A site that mixes exposed hydrophobic side chains with acidic groups and open loop backbone poses a double problem: a binder has to cover the greasy surface while providing partners for the polar groups it takes away from water. The target here was peptidase M52 from Pseudomonadota, and the starting design was a 63-residue minibinder. All structures and binding effects below were computed, and none was measured at the bench.

Target sequence: MNKQKTTLVLGVGNTLLTDEGVGVHVVNRLQEQFAEKPGTTFVDGGTLSFSLAGLLAEHDQLIVVDAARTGNSPGSVVCYEGSDMDRYLTGDRQSVHEVGLTDLLDIARLSDHYPERRALVGIEPENLDWGEQPSAPVAQAVPVAVSQVIGLIDRWAEE

Starting binder: MARFPRDLPDNPRLRAFFRRVVPRLRRILRDRLDADPGARGTAEYRHTFDNLEWAADFLGIAP

Backbone model:
Amino acid sequence: MNKQKTTLVLGVGNTLLTDEGVGVHVVNRLQEQFAEKPGTTFVDGGTLSFSLAGLLAEHDQLIVVDAARTGNSPGSVVCYEGSDMDRYLTGDRQSVHEVGLTDLLDIARLSDHYPERRALVGIEPENLDWGEQPSAPVAQAVPVAVSQVIGLIDRWAEE
Amino acid sequence: MARFPRDLPDNPRLRAFFRRVVPRLRRILRDRLDADPGARGTAEYRHTFDNLEWAADFLGIAP
């Protein structure tokens, strides 16, 4: 019997900027509903820091939840797995002005901890102004994103 | 909380990565202060500074 793979689910964003905080909202909901899910750690990553590099390295698998421009209507939820995630992040390269997801993934590569199973669950934003509540379509996407994260974890455990 | 999974003082590729990061973060912080001297009191500035401190500490240098 193979040892169960561990999964980090990282919510990313700034909850003071309306839909930019959706990844954090999703992870908070996951923590409320699935705190006891074996092998799974749900983390509010905020706007990211290098201190998360150790956390990434301690898990076998990574799911990132974030606002993402996918070319779809606001509130759409799109999942990019494996190399699709890598390609998306290359095209949506984070500004050189801050710490980004690509920085954390580069650290993982350079320290031989790059997760073989990885995904970005992206929610298309509508509004990025000041505000502590997501827009209506993005708020409605939160339970959809929750279901997709759980579905990924469950599917990965069976493969 | 989370820590780096191993002590890597002599991983030259990772050290090279952070040698590029430190001046990037220093420049970001300088540019913010030049644009707004009050930026030093903001949460955004402190967040970026904490990341600079982490990177500089990895290299064993001042932020």
């Amino acid at each position: 019997m193979n040892k169960q793979k561990t999964t980090l689910v990282l919510g990313v964003g700034n909850t003071l900027l309306t839909d930019e905080g959706v990844g954090v909202h999703v992870v908070n909901r996951l923590q409320e509903q699935f705190a006891e899910k074996p092998g799974t750690t749900f983390v509010d990553g905020g706007t990211l820091s290098f201190s998360l590099a150790g956390l990434l390295a301690e898990h076998d698998q990574l799911i990132v939840v974030d606002a993402a421009r996918t070319g779809n209507s606001p509130g759409s939820v799109v999942c990019y797995e494996g190399s699709d995630m890598d390609r998306y992040l290359t095209g949506d390269r984070q500004s050189v002005h801050e710490v980004g997801l690509t920085d954390l993934l580069d650290i993982a590569r350079l320290s031989d901890h790059y997760p073989e199973r990885r995904a970005l669950v992206g929610i298309e934003p509508e509004n990025l102004d000041w505000g502590e509540q997501p827009s209506a379509p993005v708020a409605q996407a939160v339970p959809v994103a929750v279901s997709q994260v759980i579905g990924l974890i469950d599917r990965w455990a069976e493969e | 909380m989370a820590r780096f999974p191993r002590d890597l003082p002599d991983n030259p590729r990772l050290r090279a990565f952070f040698r590029r990061v430190v001046p990037r973060l220093r420049r970001i912080l300088r540019d913010r202060l030049d644009a707004d001297p009050g930026a030093r009191g903001t949460a955004e500035y402190r967040h970026t500074f904490d990341n600079l401190e982490w990177a500089a500490d990895f290299l064993g240098i001042a932020p």

In the starting model, L14, F17, F18 and V21 of binder helix 2 lay across a patch formed by target F50, I107 and L110. Binder R24 and R32 reached target D103 and E98, while helix 4 ran along target residues 47 to 51. Mutated positions below always belong to the binder.

## Variant 1: L8R/V21H/W54F

L8 had grazed target S111, V21 had rested on target F50, and W54 had covered target F50 and S51. What L8R/V21H/W54F did to predicted binding was strengthen it, and this became the working design.

H21 kept the F50 contact and added a hydrogen bond to target D103. F54 covered the same residues as the tryptophan, R8 found no lasting partner, and binder F17 now reached target F50. Histidine plausibly suited the border between hydrophobic and acidic surface, although its contribution was not isolated.

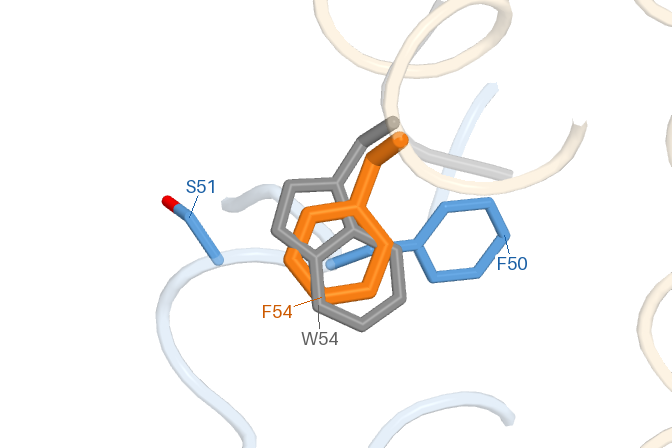
W54F beside target F50 and S51, with the old side chain in gray, the new one in orange and target residues in blue. The close-ups each come from a single predicted structure, whose polar contacts are dashed; the description keeps to bonds found in a majority of the models.

## Variant 2: P23A

P23, in helix 2, had no sustained contact with the target. P23A was predicted to be neutral for binding and was not kept. A23 also stayed clear of the target, and a new salt bridge between binder R8 and target D112 brought no evident benefit. Alanine generally suits a helix better than proline, but that preference did not register here.

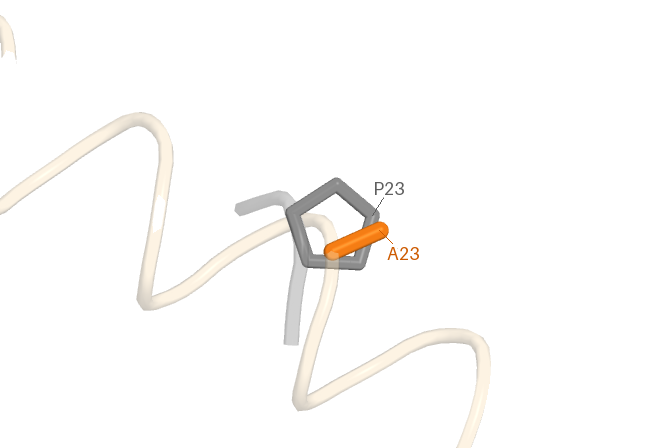
P23A, with no target residue close enough to draw.

## Variant 3: P23A/A43P/D50A

Like P23, the helix 4 residues A43 and D50 lacked steady target partners. Once P23A/A43P/D50A was in the sequence, computed affinity was essentially unchanged, and the working design stood. None of the replacements engaged the target, which probably explained why even removing a charge mattered so little.

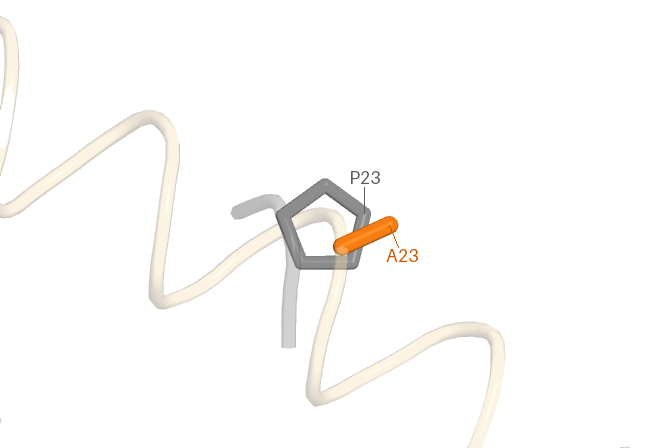
The P23A position, with no target residue in drawing range.

## Variant 4: P5L/R8Q/P23A

P5, in helix 1, had brushed target A53, while loop residue R8 and helical P23 had no regular partners. Introducing P5L/R8Q/P23A gave an improvement in modelled binding, and all three mutations entered the working design.

Q8 lay against target S111 and hydrogen-bonded to its backbone, and L5 lightly touched target I107. The glutamine amide may have fastened the loop at the edge of the hydrophobic patch. Since A23 made no contact and had been neutral alone, the gain more likely came from L5, Q8 or both.

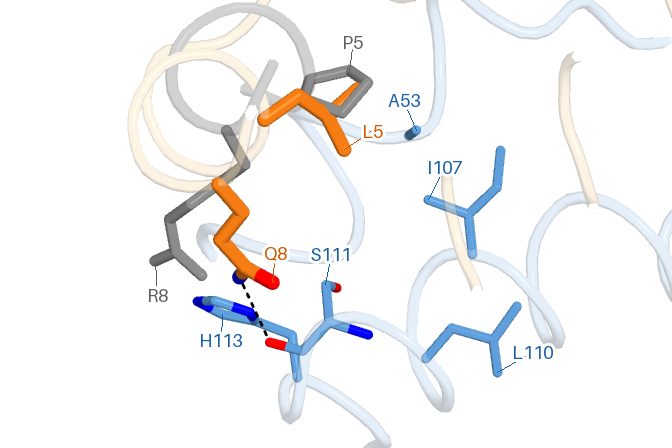
R8Q and P5L with target A53, I107, L110, S111 and H113.

## Variant 5: L14M/E44S/F54H

L14 had nestled against target I107, L110 and S111, and F54 against target F50 and S51, while E44 had no steady partner. The predicted effect of L14M/E44S/F54H was to weaken binding greatly, and the variant was dropped.

The binder could not be placed reliably, so no new contacts could be read. A flexible methionine and a polar histidine may each have loosened a hydrophobic contact.

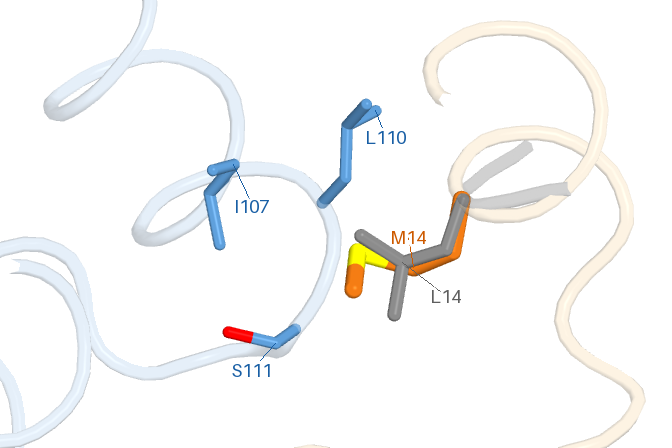
L14M, laid onto the earlier design's pose, with target I107, L110 and S111.

## Variant 6: R24K

R24, in helix 2, had hydrogen-bonded to the backbone of target V96 and E98. R24K was neutral for computed binding, and arginine stayed.

K24 only skimmed target H97 and E98, while binder L25 and T48 gained contact with E98. Either the arginine's hydrogen bonds added little at this loop, or the new packing made up for them.

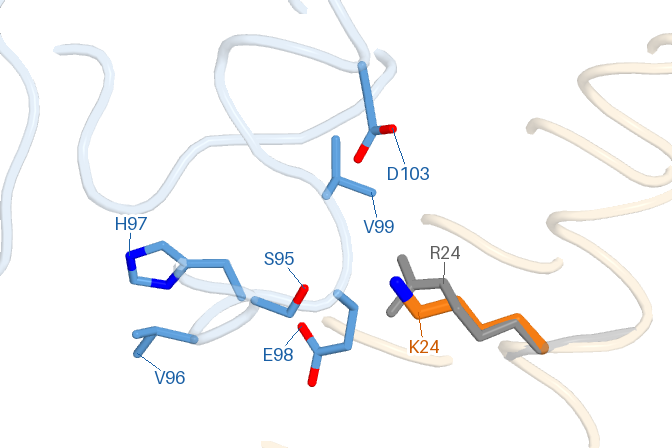
R24K near target S95, V96, H97, E98, V99 and D103.

## Variant 7: R13F/I28T/T48Y

R13 had leaned on target L110 and I28 on target H97, and T48 had hydrogen-bonded to target E98. With R13F/I28T/T48Y in the sequence, expected affinity was far lower, and the working design was retained.

No dependable complex emerged. Tyrosine may have been too long for the space threonine occupied beside E98, but either of the other mutations could also have been responsible.

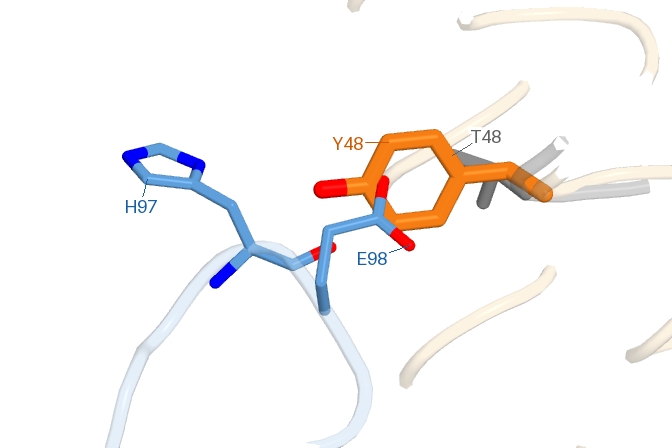
T48Y, superimposed on the earlier design's pose, with target H97 and E98.

## Variant 8: F18H

F18, in helix 2, had bridged target F50 and I107. Introducing F18H brought a steep decline in predicted binding, so phenylalanine was kept.

H18 held no stable contact with the target, and binder R24 and I28 lost their links to target V96 and H97, respectively. This single mutation tied the loss to position 18. A smaller, polar ring apparently could not replace phenylalanine between two hydrophobic side chains, whereas binder H21 had an acidic partner within reach.

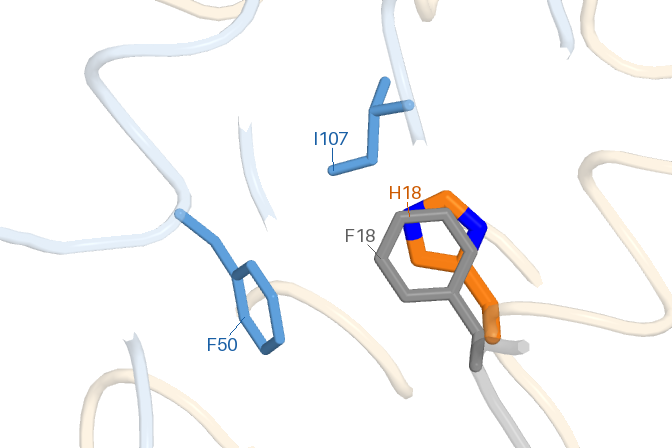
F18H with target F50 and I107.

## Variant 9: F4W/N51E/A55G

F4, in helix 1, had sat among target A53, G54, A57, I107, S111 and H113. N51 had contacted target S49, F50 and V99 and hydrogen-bonded to the F50 backbone, while A55 had just reached F50. What F4W/N51E/A55G did to modelled binding was weaken it sharply, and it was set aside.

W4 lost target H113, G55 made no steady contact, and binder Q8 lost its hydrogen bond. E51 kept the asparagine's partners. These modest changes hardly explained so large a loss. Crowding by tryptophan, a partly buried charge and a helix loosened by glycine were all possible causes.

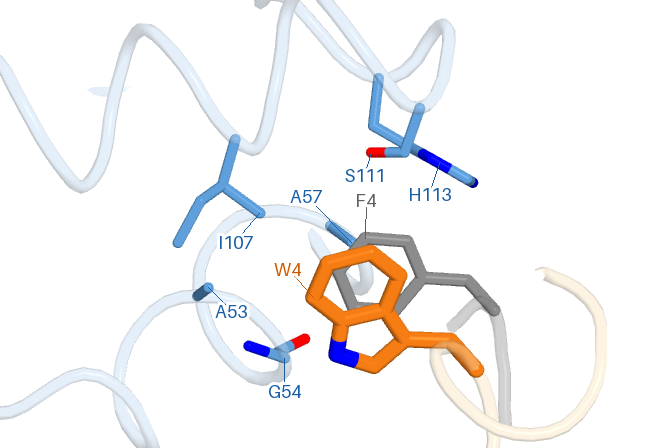
F4W among target A53, G54, A57, I107, S111 and H113.

## Variant 10: L14V/F17V/H47L

L14 had touched target I107, L110 and S111, and F17 had spanned target F50, D103, D106, I107 and L110. H47 had hydrogen-bonded to the backbone of target L48. L14V/F17V/H47L was strongly unfavorable for predicted binding and was not carried forward.

The binder's position became uncertain. The short, beta-branched valines probably left the hydrophobic patch underfilled and suited the helix less well, and leucine had no side-chain group for hydrogen bonding.

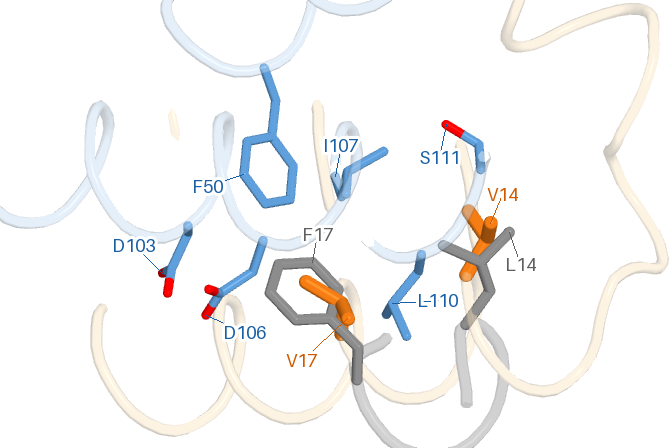
F17V and L14V with target F50, D103, D106, I107, L110 and S111.

## Variant 11: L5I/H21L/F54N

L5 had made glancing contact with target I107, H21 had linked target F50 and D103, and F54 had covered target F50 and S51. Once L5I/H21L/F54N was in place, computed affinity was much lower, leaving the working design as it was.

The model settled on no trustworthy arrangement. Leucine could not reproduce the hydrogen bond to D103, and asparagine offered F50 little hydrophobic surface, so both were plausible contributors.

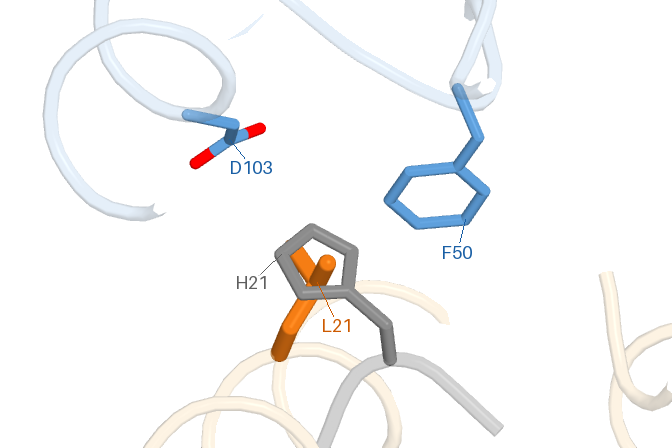
H21L beside target F50 and D103.

## Variant 12: L14Q/R32L/F54M

L14 had lain on target I107, L110 and S111, R32 had formed a salt bridge with target E98, and F54 had met target F50 and S51. Introducing L14Q/R32L/F54M produced a large decline in expected binding, and the variant was discarded.

New contacts could not be assigned with confidence. The loss may have reflected an amide facing hydrophobic surface, a missing charge pair, the removal of an aromatic ring, or some combination.

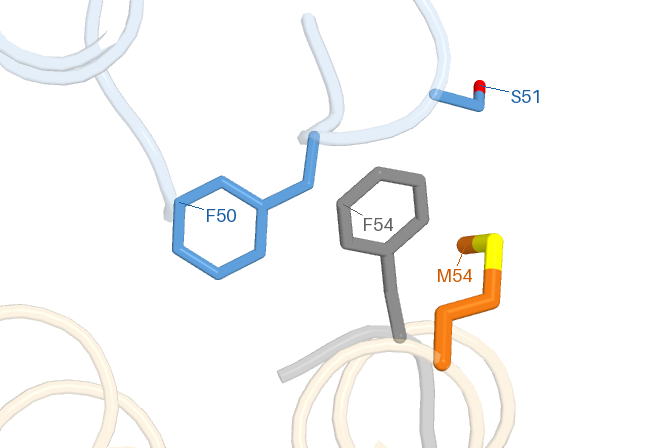
F54M, overlaid on the earlier design's pose, with target F50 and S51.

## Variant 13: D50A

D50, in helix 4, had made no persistent target contact. What D50A did to predicted binding was leave it about as it was, and the mutation was not adopted. A50 likewise had no partner. As in variant 3, this charge seemed to matter little to the interface.

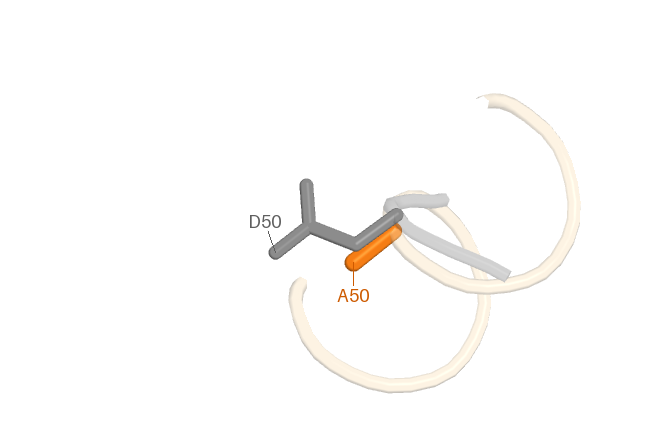
D50A, with no target residue near enough to be shown.

## Variant 14: F4N/L14H/R32Y

F4 had filled the hollow between target A53, G54 and A57 on one side and I107, S111 and H113 on the other. L14 had adjoined target I107, L110 and S111, and R32 had paired with target E98. F4N/L14H/R32Y was highly unfavorable for modelled binding and was rejected.

No convincing bound structure resulted. Making two hydrophobic contacts polar while removing a positive charge probably cost too much, though the effects could not be separated.

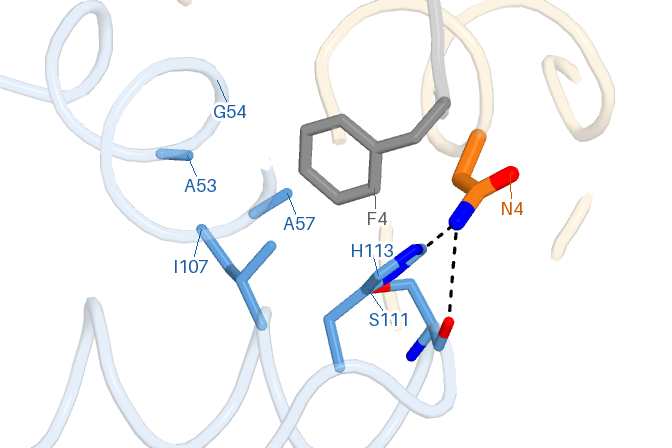
F4N with target A53, G54, A57, I107, S111 and H113.

## Variant 15: F4W/E44N/F54L

F4 had occupied that same hollow, E44 had lacked a regular partner, and F54 had rested on target F50 and S51. With F4W/E44N/F54L in the sequence, predicted affinity was far lower, and the working design remained.

The binder again had no reliable placement. Tryptophan may have been too bulky for the hollow, or leucine a poor substitute for a flat ring against F50. Neither was tested alone.

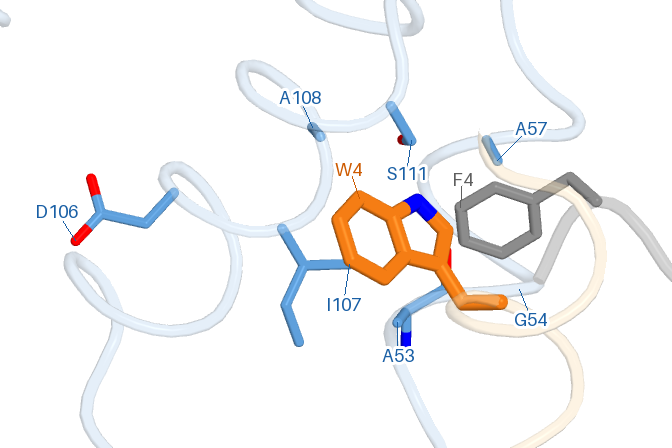
F4W, placed on the earlier design's pose, with target A53, G54, A57, D106, I107, A108 and S111.

## Variant 16: F4Y/T48L/F54L

F4 had reached across its hollow to target I107, T48 had donated a hydrogen bond to target E98, and F54 had covered target F50 and S51. Introducing F4Y/T48L/F54L led to a severe decline in computed binding, and none of the three was kept.

Y4 hydrogen-bonded to the backbone of target A53 but lost I107. L48 touched E98 without a hydrogen bond, and L54 retained the phenylalanine's partners. Binder N51 also gained a hydrogen bond to target S49. The added bonds may have been outweighed by a poorer hydrophobic fit and a nonpolar side chain against a carboxylate.

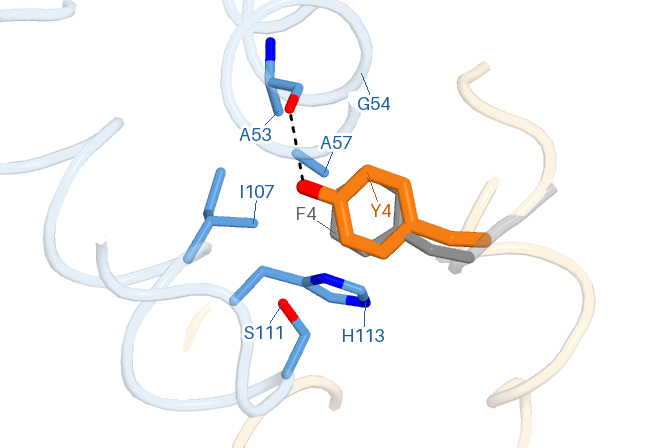
F4Y among target A53, G54, A57, I107, S111 and H113.

## Variant 17: A2P

A2, in the N-terminal loop, had only grazed target G54. What A2P did to predicted binding was strengthen it, and it joined the working design.

P2 settled against G54, while binder L5 packed more fully against target I107 and binder T48 against target E98. Glycine leaves the helix backbone accessible, and the proline ring probably covered it while also stiffening the binder's terminus.

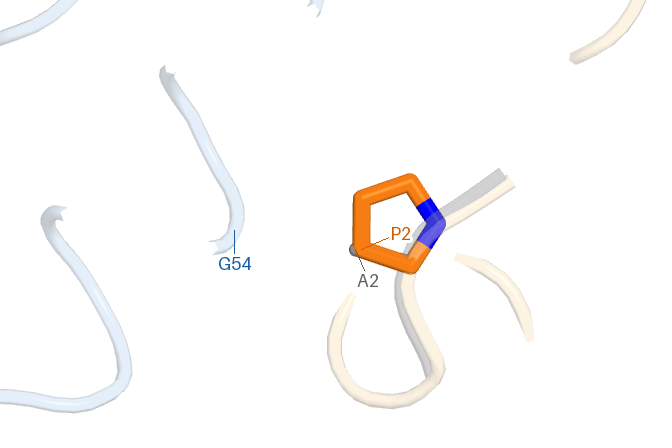
A2P next to target G54.

## The resulting design

Variant 17 was the best design overall, with predicted binding far better than that of the start and a confidently modelled interface. It carried A2P/P5L/L8Q/V21H/P23A/W54F.

Final binder: MPRFLRDQPDNPRLRAFFRRHVARLRRILRDRLDADPGARGTAEYRHTFDNLEFAADFLGIAP

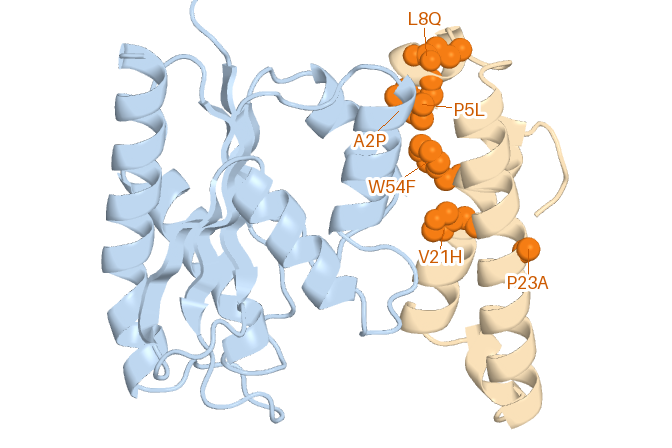
The whole final complex, with the target in pale blue, the binder in pale orange and side chains that differ from the start as orange spheres.

## What the predictions favored

The predictions favored close hydrophobic cover of target F50, I107 and L110, supplied by phenylalanines at binder positions 4, 17, 18 and 54 and leucine at 14. The evidence was firmest for F18, which was tested alone. The others changed only in combination, and tryptophan also served at 54 in the starting design. Proline at 2 improved predicted binding by itself, and leucine at 5 extended the cover of target I107.

Around this core, the favored design matched polar groups to partners: binder H21 to target D103, binder R32 and T48 to target E98, and binder Q8, H47 and N51 to target backbone. None of these pairings was tested in isolation. Binder positions 23, 43 and 50 tolerated the changes tried, and 24 accepted lysine.

The models argued most directly against a polar ring at 18. With less certainty, they also disfavored shrinking the other core side chains or making them polar, enlarging F4, giving up the phenyl ring at 54 for an aliphatic chain, and removing the binder's polar partners for target D103 and E98.